Minibinder variants against a DUF370 domain-containing protein

The target is a DUF370 domain-containing protein from Eubacteriales, or one domain of it: MYLHLGQDTILRTRDIVGIFDLDTATLSRHTRDFLSRAEKDGRVVNVTDELPKSFIVTAADPPMIYISQISAATLKKRSGMFGRR

The starting design is a 92-residue minibinder: MINYELDEDGLLRISSEGGLAEAIRNDPTFFEDVAAKLAEDGITLIAESFWEDDDGDYILDILAEKDGALLYARAQWAADDSTIEQQLRRVQ

In silico complex, binder last:
């Protein structure tokens, strides 16, 4: 199963650790620091230059971070991998 | 007041007297308190998000680290629920 993150960017859903919100949440200092460090390390893929709405952490070694203009809610629905427990 | 419990297997329980989502929204130190609770067991909070999905459910994602290993936990709950449990699991 694949998840389209926008443009030409497609991930296998099995490689996704989590889909995190950037649109509505107040970002903690922990999350801001994490994203800044990943950017500095060259581990961030900006899927588009439009306003970011979500970031996706993958199980790669080291983990890659994808920043998408598609909301976490939409990506979660499309993936079918996140549901109620 | 939000209560936090973490057992030896990495099960994090978060609860409040009323609806938990409202309690989190009204607590400006929520993520620092989560970080402090995890730190008691040598777990470092890396990243998180708390948000409401289109169906009105609430989602909390936690990315953490212990002894060089990444851990992930996710909870999804309805607005009136006062308790969630989420298992910190080692990412492959």
């Amino acid at each position: 199963m694949y998840l389209h993150l926008g443009q030409d960017t497609i991930l296998r859903t099995r490689d996704i650790v989590g889909i995190f919100d950037l649109d509505t949440a107040t970002l903690s200092r922990h999350t801001r620091d994490f994203l800044s460090r990943a950017e500095k390390d060259g581990r961030v893929v900006n899927v588009t230059d439009e306003l970011p709405k979500s970031f996706i952490v993958t199980a790669a070694d080291p983990p890659m971070i994808y920043i998408s203009q598609i909301s976490a809610a939409t990506l979660k629905k499309r993936s079918g991998m996140f549901g109620r427990r | 007041m939000i209560n936090y419990e973490l057992d030896e297997d990495g099960l994090l329980r978060i609860s409040s007297e009323g609806g938990l989502a409202e309690a989190i929204r009204n607590d400006p130190t929520f993520f620092e308190d989560v970080a402090a609770k995890l730190a008691e067991d040598g777990i470092t909070l890396i990243a998180e998000s708390f948000w409401e999905d289109d169906d009105g459910d609430y989602i909390l994602d936690i990315l953490a680290e212990k002894d060089g290993a990444l851990l992930y936990a996710r909870a999804q709950w309805a607005a009136d629920d006062s308790t969630i449990e989420q298992q910190l699991r080692r990412v492959q």

The site spans target strands bearing Val17, Phe20, Phe55 and Val57, a helical stretch bearing His30, Thr31 and Phe34, and the C-terminal region from Lys76 to Arg85. All structures and changes in binding described here are computed, not measured. Each mutant is made from the baseline, the best design so far, and compared with it. Residues are the binder's unless assigned to the target.

1. L45F + S49Q + L63Y. In the starting design, Leu45 and Ser49 on strand 3 touch target His30 and Phe20 respectively, and Ser49 hydrogen-bonds to the target Asp21 backbone. Leu63 on strand 4 meets target Phe34. What this mutant does to predicted binding is reduce it sharply. It cannot be placed reliably on the target, perhaps because three larger side chains crowd the interface. The starting design remains the baseline.

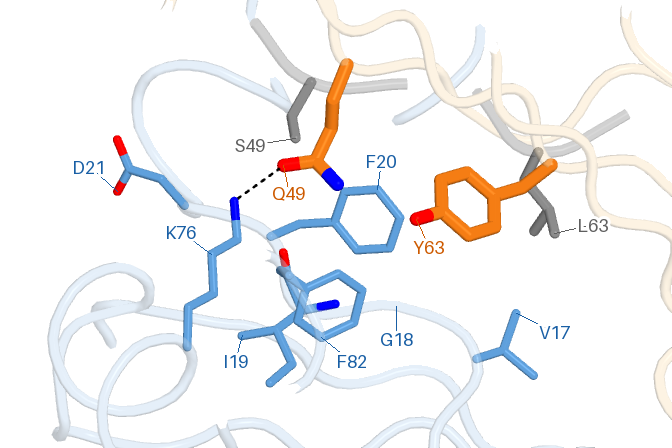
L63Y and S49Q near target Phe20, Asp21 and Lys76, with old side chains gray, new ones orange and target residues blue. Only one of the repeated predictions is pictured each time, with dashes for its possible hydrogen bonds; a bond that most other predictions lack is treated as absent in the text.

2. F31R + D53N + D81E. Phe31 on helix 2 rests against target Ser28, while Asp53 on strand 3 and loop residue Asp81 make no lasting contact. With these applied, predicted binding is enhanced, and all three enter the baseline. Arg31 hydrogen-bonds to target Thr31 and the target Thr24 backbone, Asn53 grazes target Phe82 to Arg84, and Glu81 stays free. The binder shifts, gaining a backbone hydrogen bond between Ile46 and target Thr31 and losing the salt bridge between Glu32 and target Arg29. Better polar pairing may explain the gain, but this mutant cannot assign the credit.

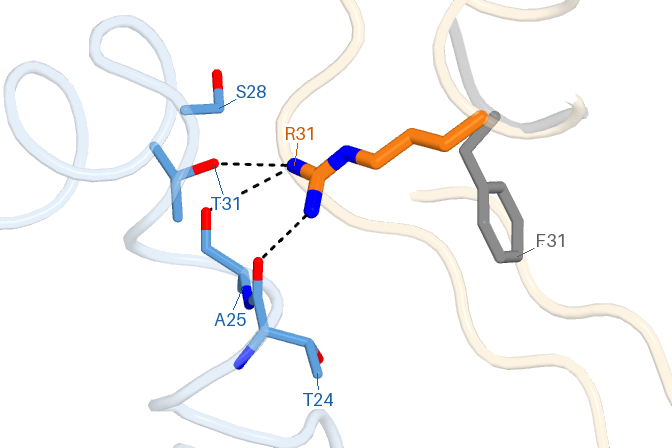
F31R near target Thr24, Ser28 and Thr31, with the old binder laid onto the new pose.

3. A47R. Ala47 on strand 3 touches target Phe20. In the mutant, computed binding is preserved, and the baseline stands. Arg47 lies against target Phe20 and Phe55, forms a salt bridge and a hydrogen bond with target Asp21, and hydrogen-bonds to target Thr26. These additions may only repay the cost of taking a flexible, charged side chain out of water.

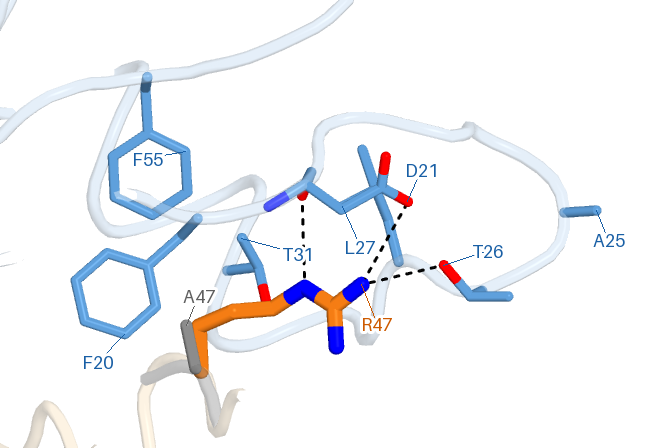
A47R among target Phe20, Asp21, Thr26 and Phe55.

4. V91I. Val91, in the C-terminal loop, contacts target Val17 and Pro63. The predicted outcome for engagement of the target is essentially no change, so valine stays. Ile91 touches only target Val17, and Leu63 loses target Phe34. The extra carbon seems to find nothing useful to cover.

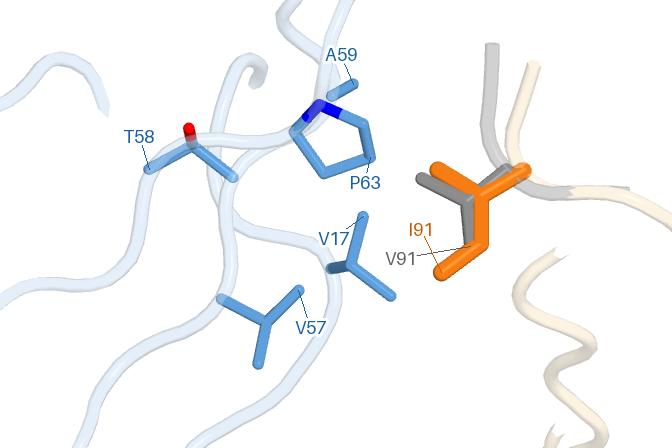
V91I beside target Val17, Val57 and Pro63.

5. S49F + L63D + L70F. Ser49 touches target Phe20 and hydrogen-bonds to target Lys76. Leu63 covers target Phe20 and Phe34, and Leu70 on strand 5 meets target Phe34 and Pro63. Of the baseline and this mutant, the better predicted binder is the baseline, by far. No dependable bound structure emerges. A carboxylate facing aromatic rings and a bulky replacement for serine are both plausible causes.

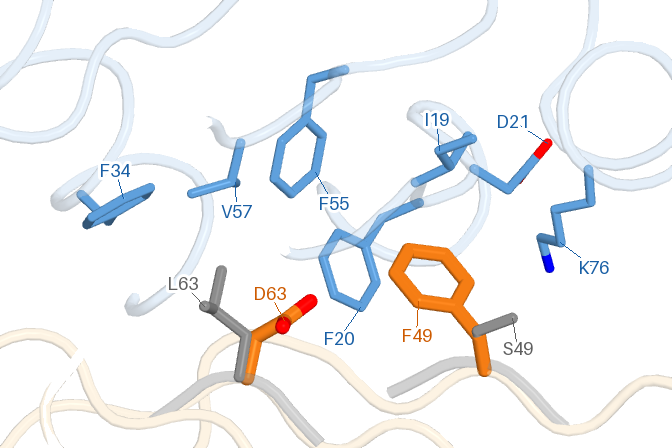
S49F and L63D near target Phe20, Phe34 and Lys76, with the mutant laid onto the earlier design's pose.

6. T44L + D55E + V91W. Thr44 on strand 3 contacts target His30, loop residue Asp55 brushes target Arg84, and Val91 meets target Val17 and Pro63. Modelled binding drops, and the mutant is set aside. Leu44 keeps target His30, Glu55 grazes target Gly83, and Trp91 adds target Val57, Ala59 and a hydrogen bond to the target Ala60 backbone. These contacts do not explain the loss.

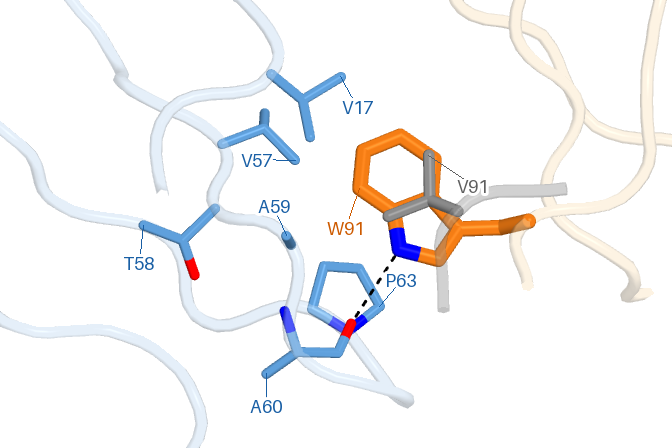
V91W among target Val17, Val57, Ala59, Ala60 and Pro63.

7. I46N + W51F + D57W. On strand 3, Ile46 lies against target Thr31 and Phe34, and Trp51 against target Lys76 and Phe82. Asp57 on strand 4 just reaches target Arg84. The predicted effect is to reduce binding, so the baseline is unchanged. Asn46 keeps the backbone hydrogen bond to target Thr31 but no longer packs there. Phe51 touches target Ala73 and Lys76, Trp57 leans on target Arg84, and Thr44 leaves target His30. A polar amide beside target Phe34 may be costly, though its effect is not isolated.

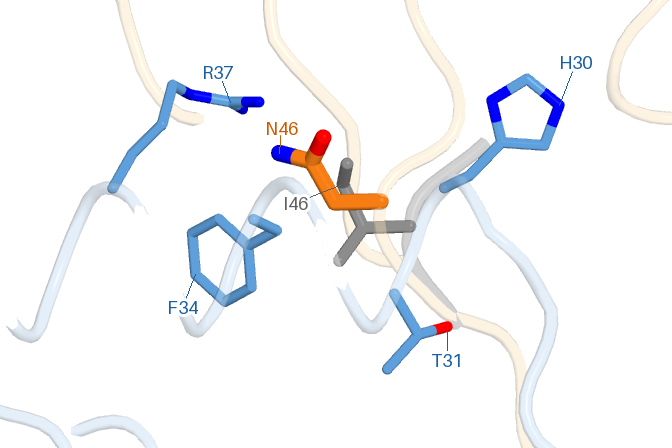
I46N beside target His30, Thr31 and Phe34.

8. A47W. Ala47 presents only a methyl group to target Phe20. With A47W applied, binding is expected to weaken, and alanine stays. Trp47 reaches target Phe20, Leu27, Thr31 and Phe55 and hydrogen-bonds to the target Asp21 backbone. However, Ser49 loses target Phe20, and Tyr72 loses its hydrogen bond to the target Val17 backbone. A rigid indole probably displaces neighbouring contacts where the flexible arginine of mutant 3 can adapt.

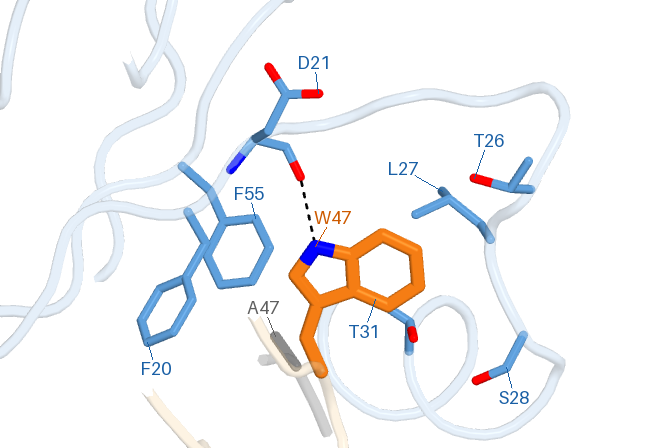
A47W among target Phe20, Leu27, Thr31 and Phe55.

9. I46M + S49D + I59Q. Ile46 contacts target Thr31 and Phe34, Ser49 target Phe20 and Lys76, and Ile59 on strand 4 target Phe82. In this mutant, computed binding is greatly diminished, and nothing is kept. Met46 retains target Phe34 but loses both the packing and the backbone hydrogen bond with target Thr31. Gln59 only skims target Phe82 and Gly83. Asp49 forms a salt bridge with target Lys76, apparently too little to offset those losses and a charge placed against target Phe20.

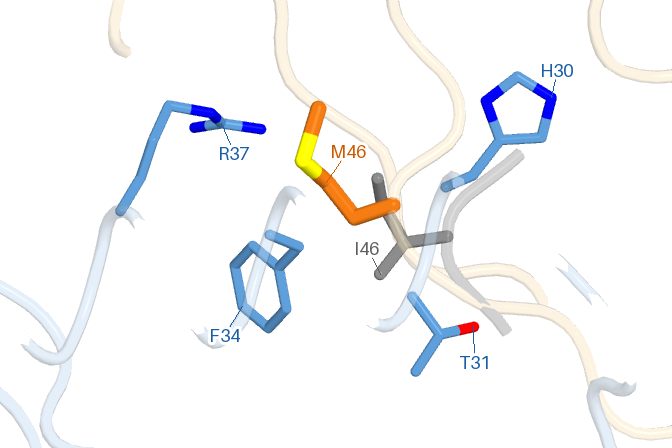
I46M beside target Thr31 and Phe34.

10. L63V + Y72V + Q76Y. Leu63 covers target Phe20 and Phe34. On strand 5, Tyr72 contacts target Val17 and hydrogen-bonds to its backbone, while Gln76 bonds to the target Gly83 backbone and touches target Arg85. The predicted outcome is a large loss, leaving the baseline in place. Val63 reaches only target Phe20, Val72 touches target Val17, and Tyr76 lies on target Arg84. Both hydrogen bonds disappear, which together with thinner hydrophobic packing probably accounts for the result.

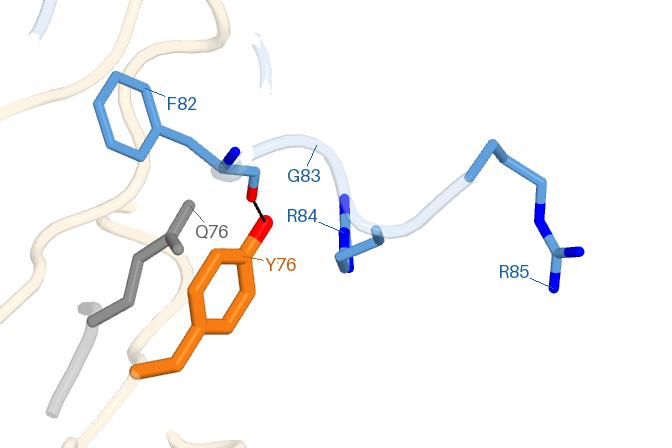
Q76Y beside target Gly83, Arg84 and Arg85.

11. D54Y + D55H + R74M. Loop residues Asp54 and Asp55 lightly touch target Lys77 and Arg84 respectively. Arg74 on strand 5 rests on target Phe82, near the like charge of target Arg85. Of the two designs, the baseline is predicted to bind far better and is retained. Tyr54 and His55 find no stable partner, Met74 contacts target Phe82 and Gly83, and the binder shifts, breaking the backbone hydrogen bond between Ile46 and target Thr31. Removing two acids may weaken attraction to the target's basic C-terminal region.

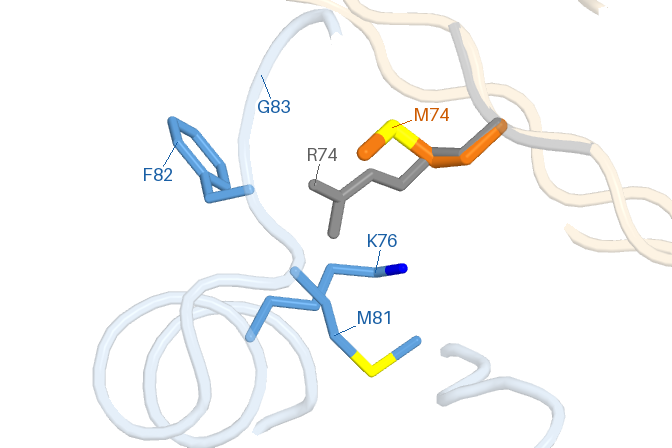
R74M near target Phe82 and Gly83, with the old binder laid onto the new pose.

12. I59V. Ile59 sits against target Phe82. Modelled binding holds steady, and isoleucine is retained. The shorter Val59 makes no persistent target contact, suggesting that this one contributes little, perhaps because Trp51 and Arg74 also cover target Phe82.

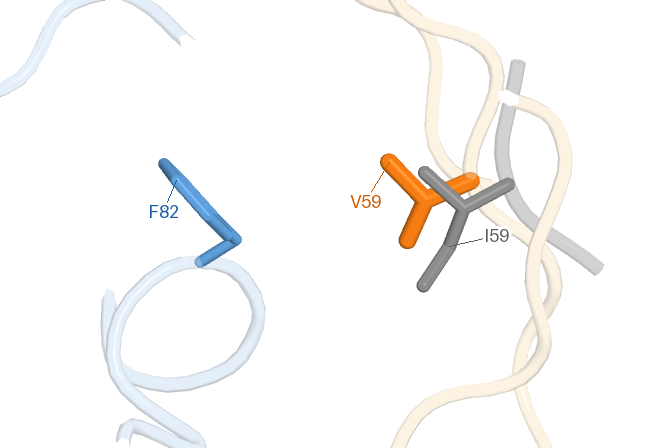
I59V beside target Phe82.

13. E65L. Glu65 on strand 4 forms a salt bridge with target Arg37. What E65L does to predicted binding is improve it, and this mutant becomes the baseline. Leu65 settles on target Phe34, while Leu63 trades that ring for target Val57. Tyr72 gains target Phe20, and Arg74 hydrogen-bonds to the target Val17 backbone. Burying hydrophobic surface here is probably worth more than a salt bridge that competes with water.

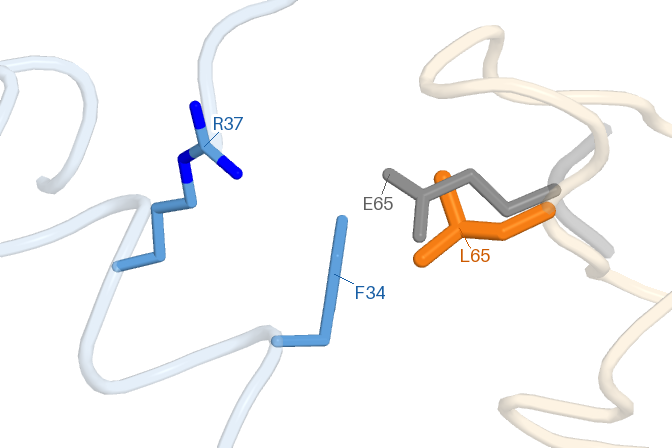
E65L beside target Phe34 and Arg37.

14. Q76V. In this baseline, Gln76 hydrogen-bonds to the target Phe82 backbone and touches target Arg85. With Q76V applied, predicted binding is maintained, and glutamine stays. Val76 lies against target Arg84, Asp57 gains a hydrogen bond to that residue's backbone, and Leu63 loses target Val57. The target's tail may accept one hydrogen bond in place of another.

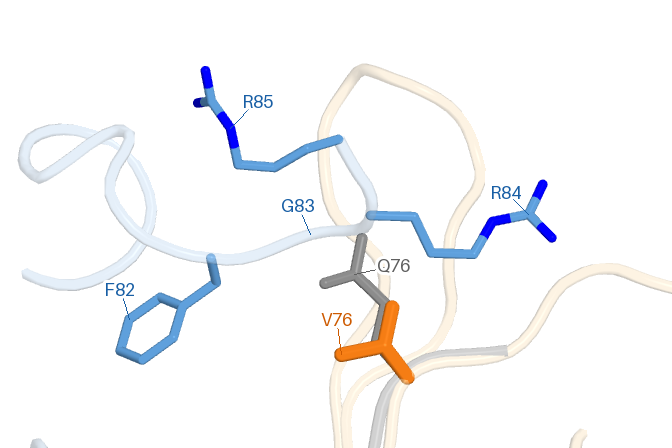
Q76V beside target Phe82, Arg84 and Arg85.

15. W51F. Trp51 lies against target Lys76 and Phe82. In this mutant, computed binding is enhanced, and W51F joins the baseline. Phe51 keeps both partners, Asp55 now packs against target Arg84, and Gln76 hydrogen-bonds to the target Gly83 backbone. The smaller ring may let the target's tail settle closer. The loss in mutant 7 therefore probably comes from its other mutations, although the baseline differs.

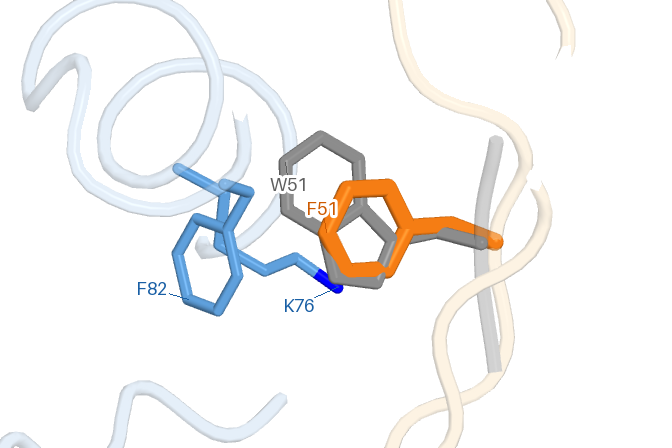
W51F beside target Lys76 and Phe82.

16. F51L. Phe51 contacts target Lys76 and Phe82. The predicted outcome for binding is no appreciable change, so phenylalanine stays. Leu51 keeps both contacts, Arg74 moves its hydrogen bond from the backbone of target Val17 to that of target Met81, and Asp55 loses one to the target Arg84 backbone. The position seems to suit a medium-sized hydrophobic side chain, aromatic or not.

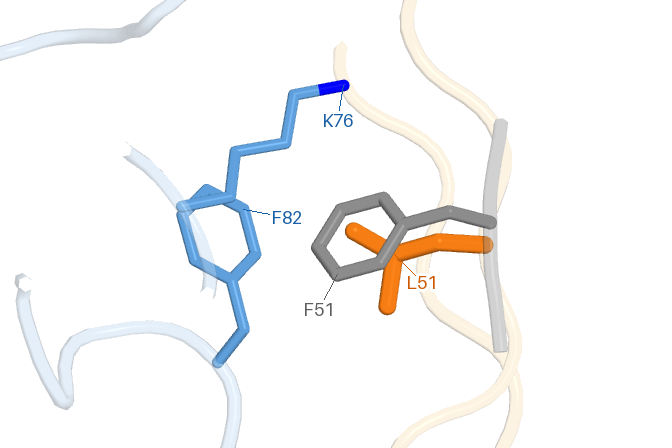
F51L beside target Lys76 and Phe82.

17. N53D. Asn53 hydrogen-bonds to the target Phe82 backbone, and this mutation restores the starting residue. Between baseline and mutant, the better predicted binder is the baseline. Asp53 only grazes target Phe82 and Gly83, and Gln76 loses its bond to the latter. An amide can donate a hydrogen bond to a backbone carbonyl whereas a carboxylate cannot, which likely explains the difference and suggests that D53N contributes in mutant 2.

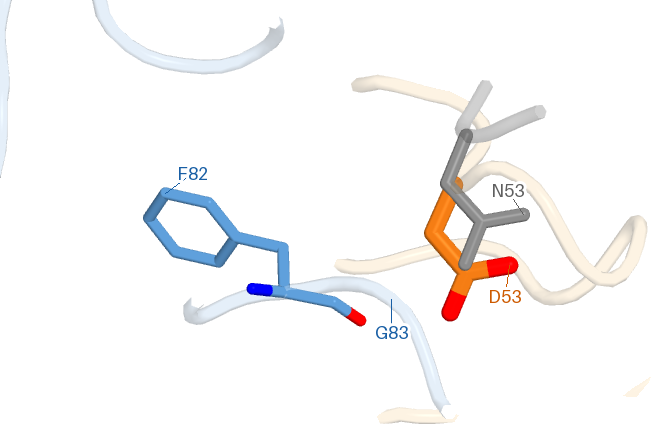
N53D beside target Phe82 and Gly83.

18. N53Y + L70W + W77E. Asn53 bonds to the target Phe82 backbone, Leu70 touches target Phe34 and Pro63, and Trp77 on strand 5 has no lasting target contact. Modelled binding drops steeply, and the baseline stands. Tyr53 bonds to the target Lys76 backbone and touches target Gly80 and Arg84, Trp70 keeps only target Phe34, and Glu77 finds no partner. The binder shifts, separating Ile46, Ala47 and Phe51 from target Thr31, Phe55 and Phe82 respectively. Added bulk may force the move, or losing Trp77 may disturb the binder's own fold.

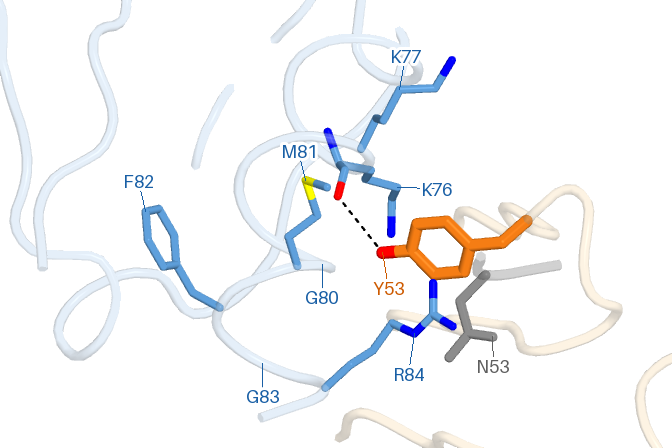
N53Y among target Lys76, Gly80, Phe82 and Arg84.

The best design overall is mutant 15, which carries F31R + W51F + D53N + E65L + D81E: MINYELDEDGLLRISSEGGLAEAIRNDPTFREDVAAKLAEDGITLIAESFFENDDGDYILDILALKDGALLYARAQWAADESTIEQQLRRVQ

It is predicted to bind far better than the starting design, and its interface is modelled with confidence.

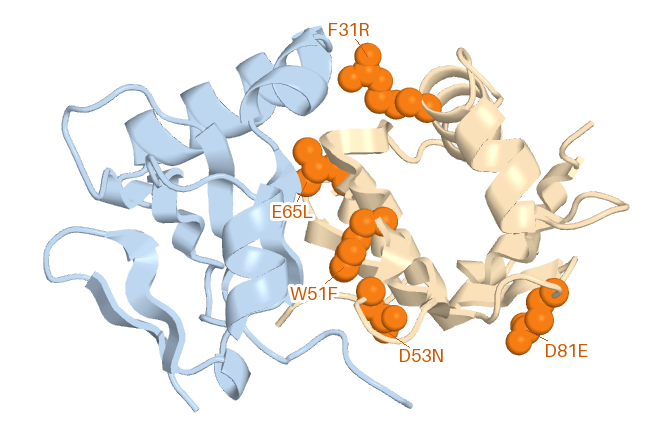
The whole final complex, with the target pale blue, the binder pale orange and side chains that differ from the start as orange spheres.

Against this target, the predictions favor a sheet of small and medium hydrophobic side chains. Ile46, Leu65 and Leu70 surround target Phe34, Ala47 and Leu63 cover target Phe20 and Phe55, and Val91 joins Tyr72 on target Val17. Single mutations support leucine over glutamate at 65, and phenylalanine or leucine over tryptophan at 51, facing target Lys76 and Phe82.

Around that core, they favor hydrogen bonds involving the backbone: Asn53 with target Phe82, Ile46 with target Thr31, and Tyr72 and Arg74 with target Val17. Of these four residues, only Asn53 is tested alone. A small polar Ser49 near target Lys76, an acidic Asp55 near target Arg84 and Arg31 against target Leu27 also belong to the preferred interface, but their evidence comes from combined mutations. Valine at 59 or 76, isoleucine at 91 and arginine at 47 make little predicted difference.

The predictions disfavor tryptophan at 47 and aspartate at 53. Less certainly, they argue against larger or charged residues at 49, replacing Ile46 or Leu63, aromatic bulk at 70, and removing the acids at 54 and 55. They favor side chains that fit while preserving neighbouring contacts over those that simply touch more of the target.